Interviewer: Let's begin with the starting design, a nanobody of 114 residues, and its target, a DUF732 domain-containing protein from Acidimicrobiales. Both chains are numbered sequentially from their first residue, so antibody numbering schemes don't apply.
The target: MTFRSLVLATVLVGGVLAGCGGDDRPSDAAWSVIWDGERGLVPTEAELTAGGRDLCDELVGLYRERFDDLMPTPSEGLDDAVDAWTEQAEQIAFECPTDPEILAAEYEALRRLEAEIDAGLAAG
The starting nanobody: DVQLQESGGGLVQAGGSLRLSCAASGSLSDFSVVGWWRQAPGKEREFVARINKYGKTFLADSVKGRFTISIDSAENTLALQMNRLKPEDTAVYYCFARRSTDYWGQGTQVTVSS

Predicted starting complex, target first:
């Protein structure tokens, strides 16, 4: 009784706490729909250049409001990559660079993080 | 696959107006962004306007105050209202829609005569 009760109580308590923390991640397929929808909000270099400061200012607010929907990801490995991608997108909008070389470098970093995320989804 | 078809292009005098429409085979609400680009002869394709899935619109500086972008949800069409047209607005206008990738229409010619 004590052994069985302790194991059962530990499993129920541990399962609820650990399961909520560890087992509540979305599937790759469910998360991929969210990922596609939210990453599509990020403009191309050409769009950002044409939209200028006014577009950058909207994106700062939009990203802050919407990118929380990307968490949790399907796996712990993707958490870091998605956090880094989000920070990079926010940095681009906040800095709003007008120098084409700076903008291109910032977008290259963003695309590399997107490729890392996409590769992580395919491996999963 | 998503199919996009533009209409409403034509010849107009400077100062005039045109309304472009883009019909989509799928629901426009399923895209992150929909919008318009244009390409003048001998130039690269340039951004004109976009509207995102949350209803936020942006227009390029060259068309702000003259152009308006909207979605007609009942007709599932994207529209571009172009007022006070100038000869430099002459171009092929392309509808686009973005999900995981960009989908493009075939283009419609707009010609603004002086």
């Amino acid at each position: 009784m004590t052994f069985r009760s302790l194991v059962l109580a530990t499993v129920l308590v541990g399962g609820v706490l650990a399961g909520c923390g560890g087992d509540d991640r979305p599937s790759d397929a469910a998360w991929s729909v969210i990922w596609d929808g939210e990453r599509g909000l990020v403009p191309t270099e050409a769009e950002l250049t044409a939209g200028g400061r006014d577009l950058c200012d909207e994106l700062v607010g939009l990203y802050r409001e919407r990118f929380d929907d990307l968490m949790p990801t399907p796996s712990e490995g993707l958490d870091d990559a998605v956090d880094a991608w989000t920070e990079q997108a926010e940095q681009i909008a906040f800095e709003c660079p007008t120098d084409p070389e700076i903008l291109a470098a910032e977008y290259e970093a963003l695309r590399r993080l997107e490729a890392e995320i996409d590769a992580g989804l395919a491996a999963g | 696959d998503v199919q996009l078809q533009e209409s409403g292009g034509g010849l107009v005098q400077a100062g005039g107006s045109l309304r472009l429409s883009c019909a989509a085979s799928g629901s426009l609400s399923d895209f992150s962004v929909v919008g318009w680009w244009r390409q003048a002869p001998g130039k690269e394709r340039e951004f004109v306007a976009r509207i995102n899935k949350y209803g936020k619109t942006f227009l390029a500086d060259s068309v702000k105050g003259r152009f308006t972008i909207s979605i007609d949800s009942a007709e599932n069409t994207l529209a571009l209202q172009m007022n006070r047209l100038k000869p430099e607005d002459t171009a092929v206008y392309y509808c686009f829609a973005r999900r995981s990738t960009d989908y493009w229409g075939q283009g419609t010619q707009v010609t603004v005569s002086s």
How does it sit?

Designer: It lies across two helical stretches of the target and the short loop joining them, V42 to T44. All three CDRs take part, along with some framework residues. In CDR1, the binder's S32 hydrogen-bonds to the backbone of the target's D36 and G37. In CDR2, R50 and K53 form salt bridges with the target's E47 and E38, Y54 also hydrogen-bonds to E38 and rests on L41, L62 and R66, and F58 covers D54 and L55. From the framework, W37 and F47 add hydrophobic contact around A46, E47 and A50, while K64 pairs with D54. In CDR3, R98 reaches E47. So the target offers acidic side chains around greasy patches, and the binder brings positive charge and aromatic rings.

These structures are computed, and the outcomes are predicted changes in binding, not measured ones. Whether any of these proteins really binds is unknown.

Interviewer: The first mutant carries two substitutions in CDR1, D30S and S32G. D30 has no steady contact with the target, while S32 makes those hydrogen bonds. What happens?

Designer: The double mutant is a better predicted binder than the starting design, so it becomes the reference. That is surprising on contacts alone, because G32 gives up the serine's hydrogen bonds and only grazes G37, G40 and L41. S30 comes no nearer than the edge of G37. Elsewhere, the binder's R99 now lies against D36 and S100 against R39. Losing an acid from a binder that faces an acidic surface may help, but the two substitutions come together, so neither can take the credit.

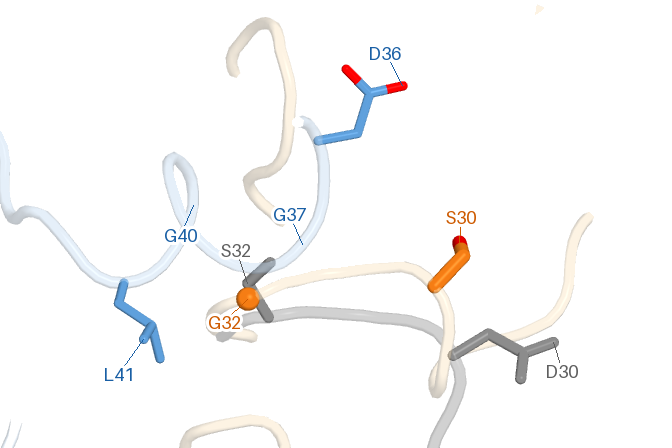
D30S and S32G in CDR1, near the target's D36, G37, G40 and L41, with the old side chains gray, the new ones orange and the target's residues blue. These views use one predicted model apiece and draw its polar contacts as dashes; the text follows the consensus of the predictions, so the two can differ.

Interviewer: Position 32 again, now a glycine in the reference. The next mutant is G32H, which puts an aromatic, polar ring where there is no side chain.

Designer: It is a far poorer predicted binder, and the reference stays. The glycine lies close to the target's G37, G40 and L41, and the model finds no reliable placement for the histidine that replaces it. My inference is that there is little room here for a bulky side chain.

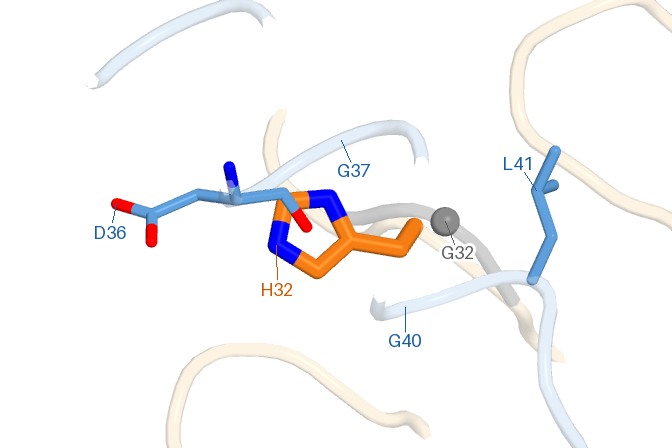
G32H beside the target's D36, G37, G40 and L41.

Interviewer: Moving to CDR2, N52D swaps a neutral amide for an acid of nearly the same size. N52 rests on the target's L41. How does the mutant fare?

Designer: This one is a better predicted binder, and D52 joins the reference. The contacts don't say why: the asparagine lies against L41, and so does the aspartate. No new partner appears for the added negative charge, so I would leave the cause open.

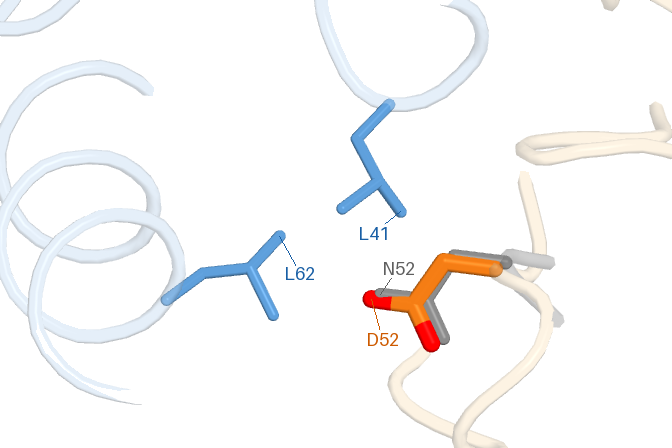
N52D in CDR2, with the target's L41 and L62.

Interviewer: Now CDR3, with two substitutions together: R98L and R99K. R98 packs against the target's G40 and P43 and pairs with E47, while R99 lies on D36.

Designer: Predicted binding is far poorer, so the reference is unchanged. Neither L98 nor K99 settles into a trustworthy position. Leucine has no charge to offer E47, which probably hurts, whereas lysine at 99 at least stays positive. Still, the pair can't tell us how the damage is shared.

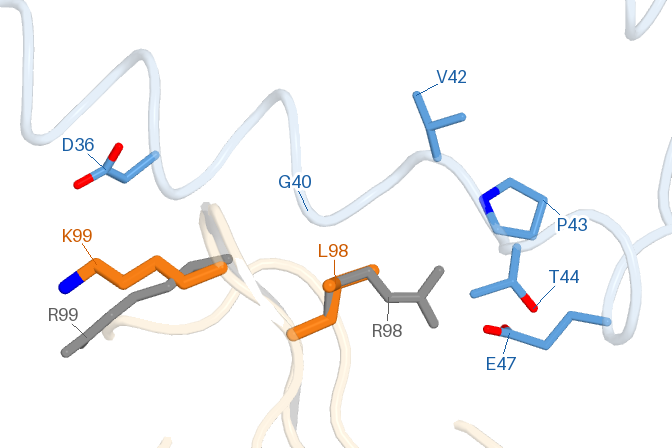
R98L and R99K laid onto the earlier design's pose, near the target's D36, G40, V42, P43, T44 and E47.

Interviewer: Back in CDR2, Y54E replaces an aromatic ring with an acid. In the reference, Y54 hydrogen-bonds to the target's E38 and lies over E38, L41 and R66.

Designer: The mutant is a far poorer predicted binder, and Y54 stays. E54 keeps only its contact with R66. It loses E38 and L41, and the neighboring D52 comes away from L41 too. The binder's K56 does gain a salt bridge with E65, but K53 ends up near R66, positive beside positive. The likely reason is that glutamate lacks the ring that covers L41 and brings a negative charge toward E38, which is itself acidic.

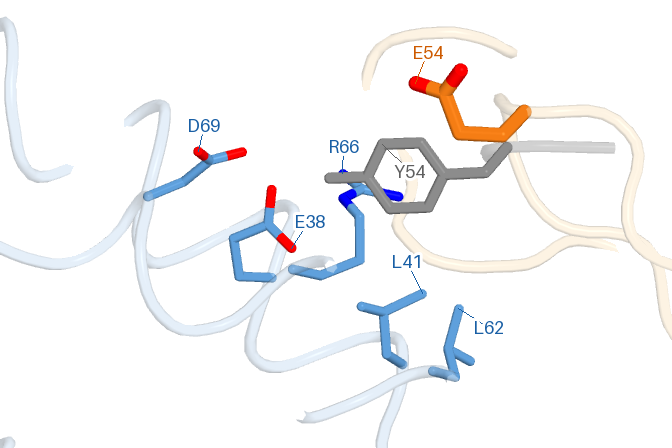
Y54E in CDR2, among the target's E38, L41, L62, R66 and D69.

Interviewer: The next mutant pairs K53I in CDR2 with R98Y in CDR3. Both remove a positive charge: K53 has its salt bridge with the target's E38, and R98 has its own with E47.

Designer: Taken together, they make a far poorer predicted binder, so both originals remain in the reference. The model can place neither I53 nor Y98 with any confidence. Giving up two charges that face acids is a plausible cause, though this mutant can't say which loss matters more.

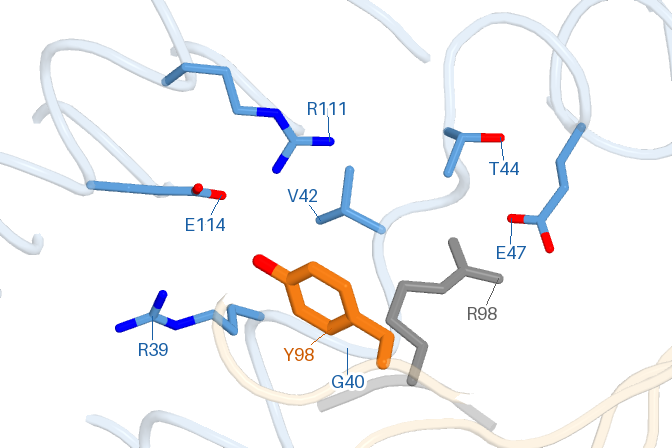
R98Y in CDR3, with the target's R39, G40, V42, T44, E47, R111 and E114.

Interviewer: What about K56R with R99M? K56 sits in CDR2 against the target's E58, and R99 in CDR3 against D36.

Designer: That mutant is about level with the reference in predicted binding, so it isn't carried forward. R56 moves over to L62 and forms a salt bridge with E65, while M99 still lies on D36. The extra salt bridge brings no visible net gain, and a small benefit at one position could be hiding a small cost at the other.

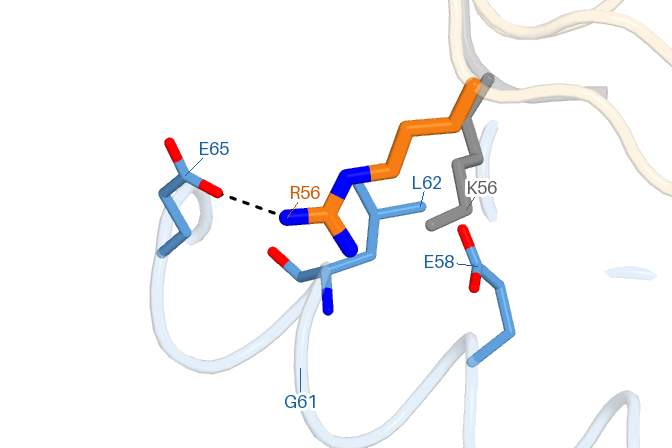
K56R in CDR2, with the target's E58, G61, L62 and E65.

Interviewer: R98S now changes position 98 alone, putting a small, neutral side chain in place of the arginine that packs on G40 and P43 and pairs with E47.

Designer: It is a far poorer predicted binder, and the reference keeps R98. The serine has no dependable position in the model. With nothing else altered, the loss belongs to this substitution. Serine is too short and uncharged to replace the arginine's pairing with E47, which is the likeliest explanation.

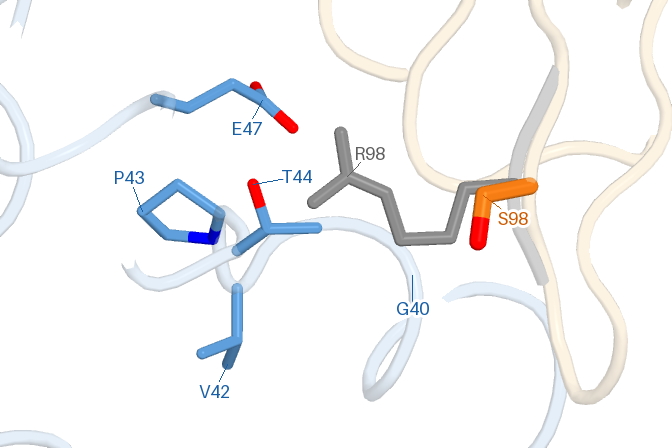
R98S laid onto the earlier design's pose, by the target's G40, V42, P43, T44 and E47.

Interviewer: Staying in CDR3, D102E keeps the negative charge and lengthens the side chain. D102 only just reaches the target's T44.

Designer: Here the mutant is a better predicted binder and becomes the reference. The direct contact doesn't account for it, since E102 sits near the target's E47, an acid beside an acid. Meanwhile, the binder's R98 trades its packing on G40 for a hydrogen bond to that residue's backbone. That may contribute, but the evidence is thin.

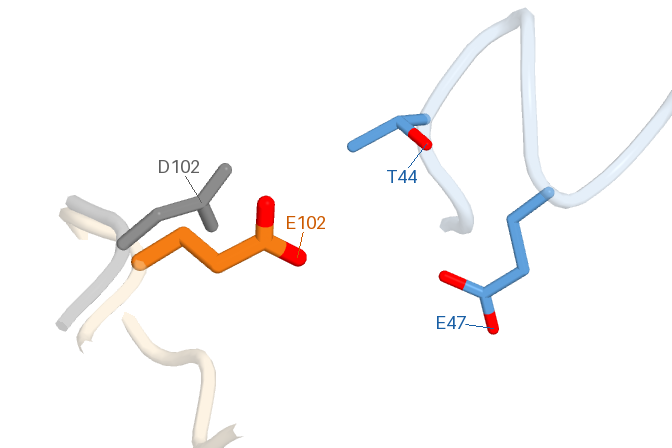
D102E in CDR3, near the target's T44 and E47.

Interviewer: With E102 in place, R98S comes up once more. R98 now hydrogen-bonds to the backbone of the target's G40 and V42, packs on P43 and holds its salt bridge with E47. Does the new background change the result?

Designer: No, the mutant is again a far poorer predicted binder, and the reference stands. S98 still finds no reliable place. The same large loss in two backgrounds strengthens the view that this spot needs the arginine.

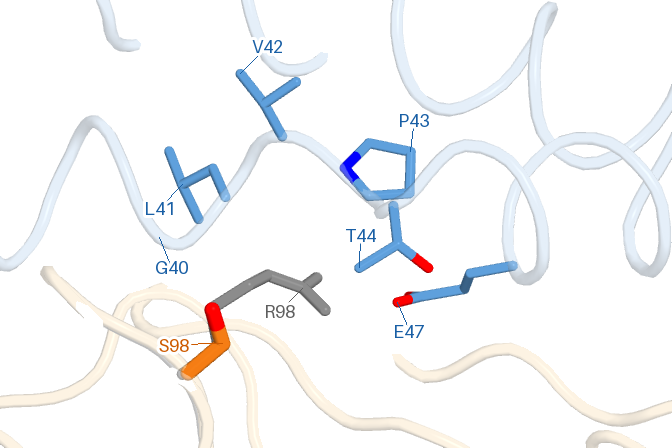
R98S laid onto the earlier design's pose, with the target's G40, L41, V42, P43, T44 and E47.

Interviewer: Next, Y54D together with R99G. The first puts a shorter acid at 54, and the second strips the side chain from the residue lying on D36.

Designer: The pair is a poorer predicted binder, so neither substitution is kept. D54 does form a salt bridge with the target's R66, yet it loses E38 and L41. G99 merely skirts the residues from D36 to G40. Away from the substitutions, the binder's V33 leaves L41 and K64 loses its salt bridge with the target's own D54. Losing the aromatic ring probably costs more than the new salt bridge returns, but R99G may share the blame.

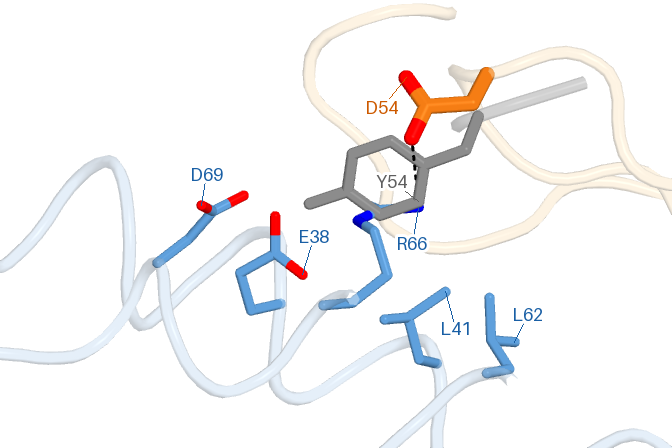
Y54D in CDR2, with the target's E38, L41, L62, R66 and D69.

Interviewer: G32V revisits CDR1. In the reference, the backbone of G32 hydrogen-bonds with the backbone of the target's G37. Valine adds a compact, greasy side chain.

Designer: Predicted binding is far poorer, and the glycine stays. V32 actually touches more of the target, lying on G37, G40 and L41, but the backbone hydrogen bond is gone. So are V33's contact with L41, R98's hydrogen bond to V42 and R99's contact with D36. It looks as though even a modest side chain disturbs the close fit here.

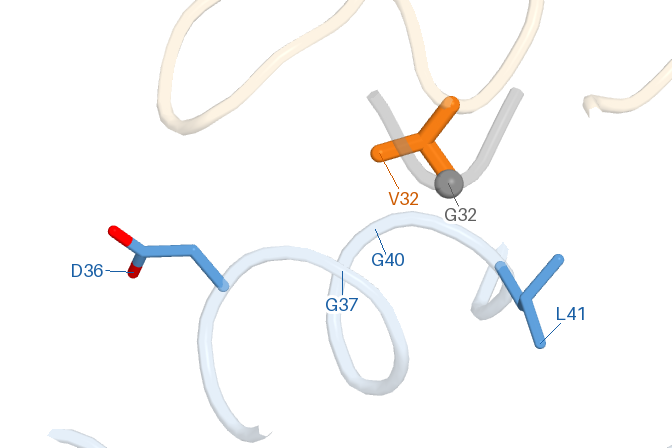
G32V in CDR1, beside the target's D36, G37, G40 and L41.

Interviewer: F58Y, in CDR2, adds just a hydroxyl to the ring that rests on the target's G51, D54, L55 and E58.

Designer: The mutant is a poorer predicted binder, and F58 remains. Y58 keeps most of the packing and gains a hydrogen bond to the backbone of G51, but it loses E58. Presumably the polar hydroxyl suits this spot less well than the plain ring does, and one hydrogen bond doesn't make up for it.

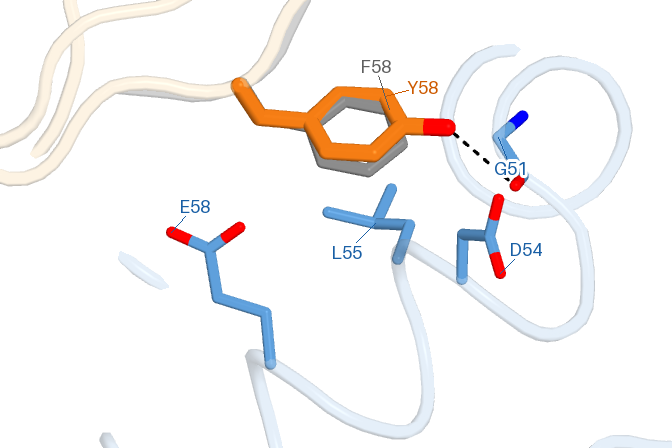
F58Y in CDR2, with the target's G51, D54, L55 and E58.

Interviewer: And F58N, which removes the ring altogether and leaves a small polar side chain?

Designer: A far poorer predicted binder, so the reference holds. N58 touches only L55. The binder's V33 also leaves L41, and its D52 comes close to the target's E58, two negative charges together. Asparagine is too small and polar to cover the greasy surface that phenylalanine covers, which probably explains much of the drop.

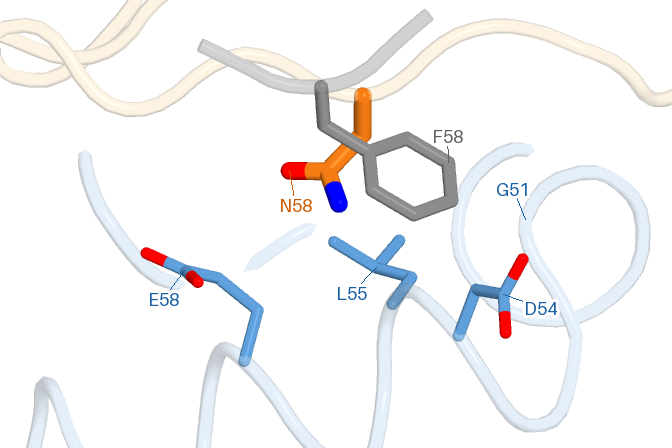
F58N in CDR2, with the target's G51, D54, L55 and E58.

Interviewer: In CDR3, S100N enlarges a small polar residue that lies on the target's R39.

Designer: The mutant matches the reference in predicted binding, so the serine is kept. N100 still lies on R39 and adds D36, while the binder's R98 regains its packing on G40. Those extra contacts don't register as an improvement.

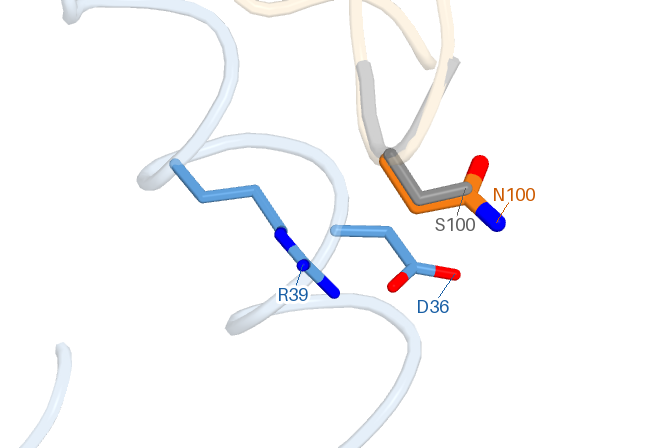
S100N in CDR3, with the target's D36 and R39.

Interviewer: Finally, F58Y and S100N are combined.

Designer: Together they give a poorer predicted binder, and the reference is unchanged. Y58 again gains the G51 hydrogen bond and loses E58, and N100 again lies on D36 and R39. Since S100N alone is roughly neutral, the tyrosine is the likelier source of the loss.

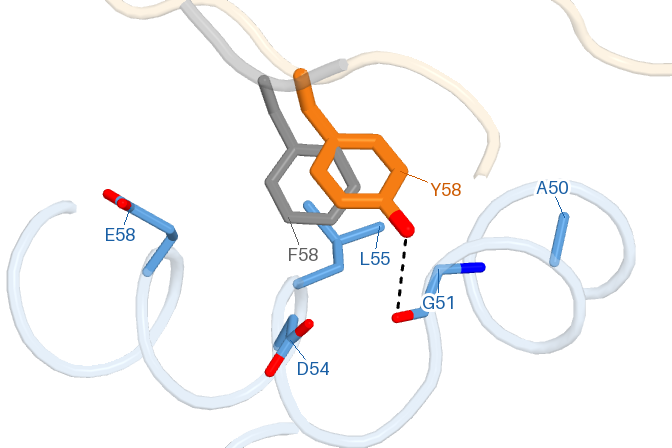
F58Y in CDR2, with the target's A50, G51, D54, L55 and E58.

Interviewer: Which design stands at the end?

Designer: The reference with D30S, S32G, N52D and D102E, which is a far better predicted binder than the starting design.
The final sequence: DVQLQESGGGLVQAGGSLRLSCAASGSLSSFGVVGWWRQAPGKEREFVARIDKYGKTFLADSVKGRFTISIDSAENTLALQMNRLKPEDTAVYYCFARRSTEYWGQGTQVTVSS

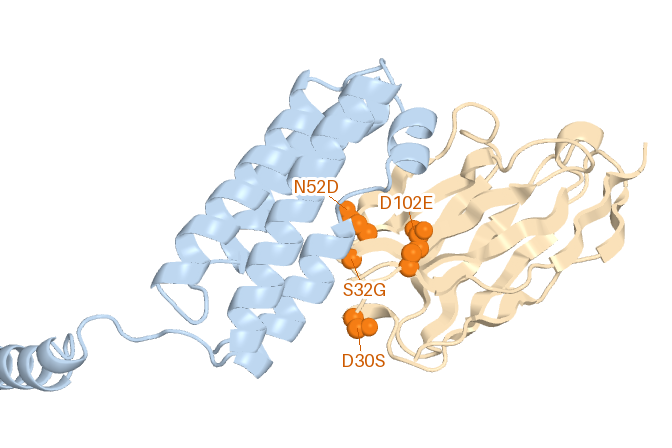
The whole final complex, with the target pale blue, the binder pale orange and the side chains that differ from the start shown as orange spheres.

Interviewer: What does this target want from a binder?

Designer: The predictions favor an arginine at 98 above all. It answers the acidic E47 and reaches the backbone of the neighboring loop, and every mutant without it falls far behind, including serine tested alone in two backgrounds. At 58 they favor a plain aromatic ring over the greasy patch around L55: tyrosine is poorer and asparagine much poorer. At 54, tyrosine serves both E38 and L41, and acids should be avoided, although the aspartate result is blurred by R99G.

At 32, glycine is favored. Histidine and valine both cost a great deal, while the gain over serine comes bundled with D30S. Positions 99 and 100 look more forgiving, since methionine at 99, alongside K56R, and asparagine at 100 leave the prediction about level. K53, R50 and K64 all pair with acids on the target, so keeping them positive is sensible, but K53 is changed only alongside R98 and the other two are never tested.

The acids at 52 and 102 are favored without a clear reason in the contacts, so they are better treated as observations than as rules. The wider lesson is that extra contacts don't guarantee a better prediction: V32, Y58 and N100 all gain some, and none improves on the reference.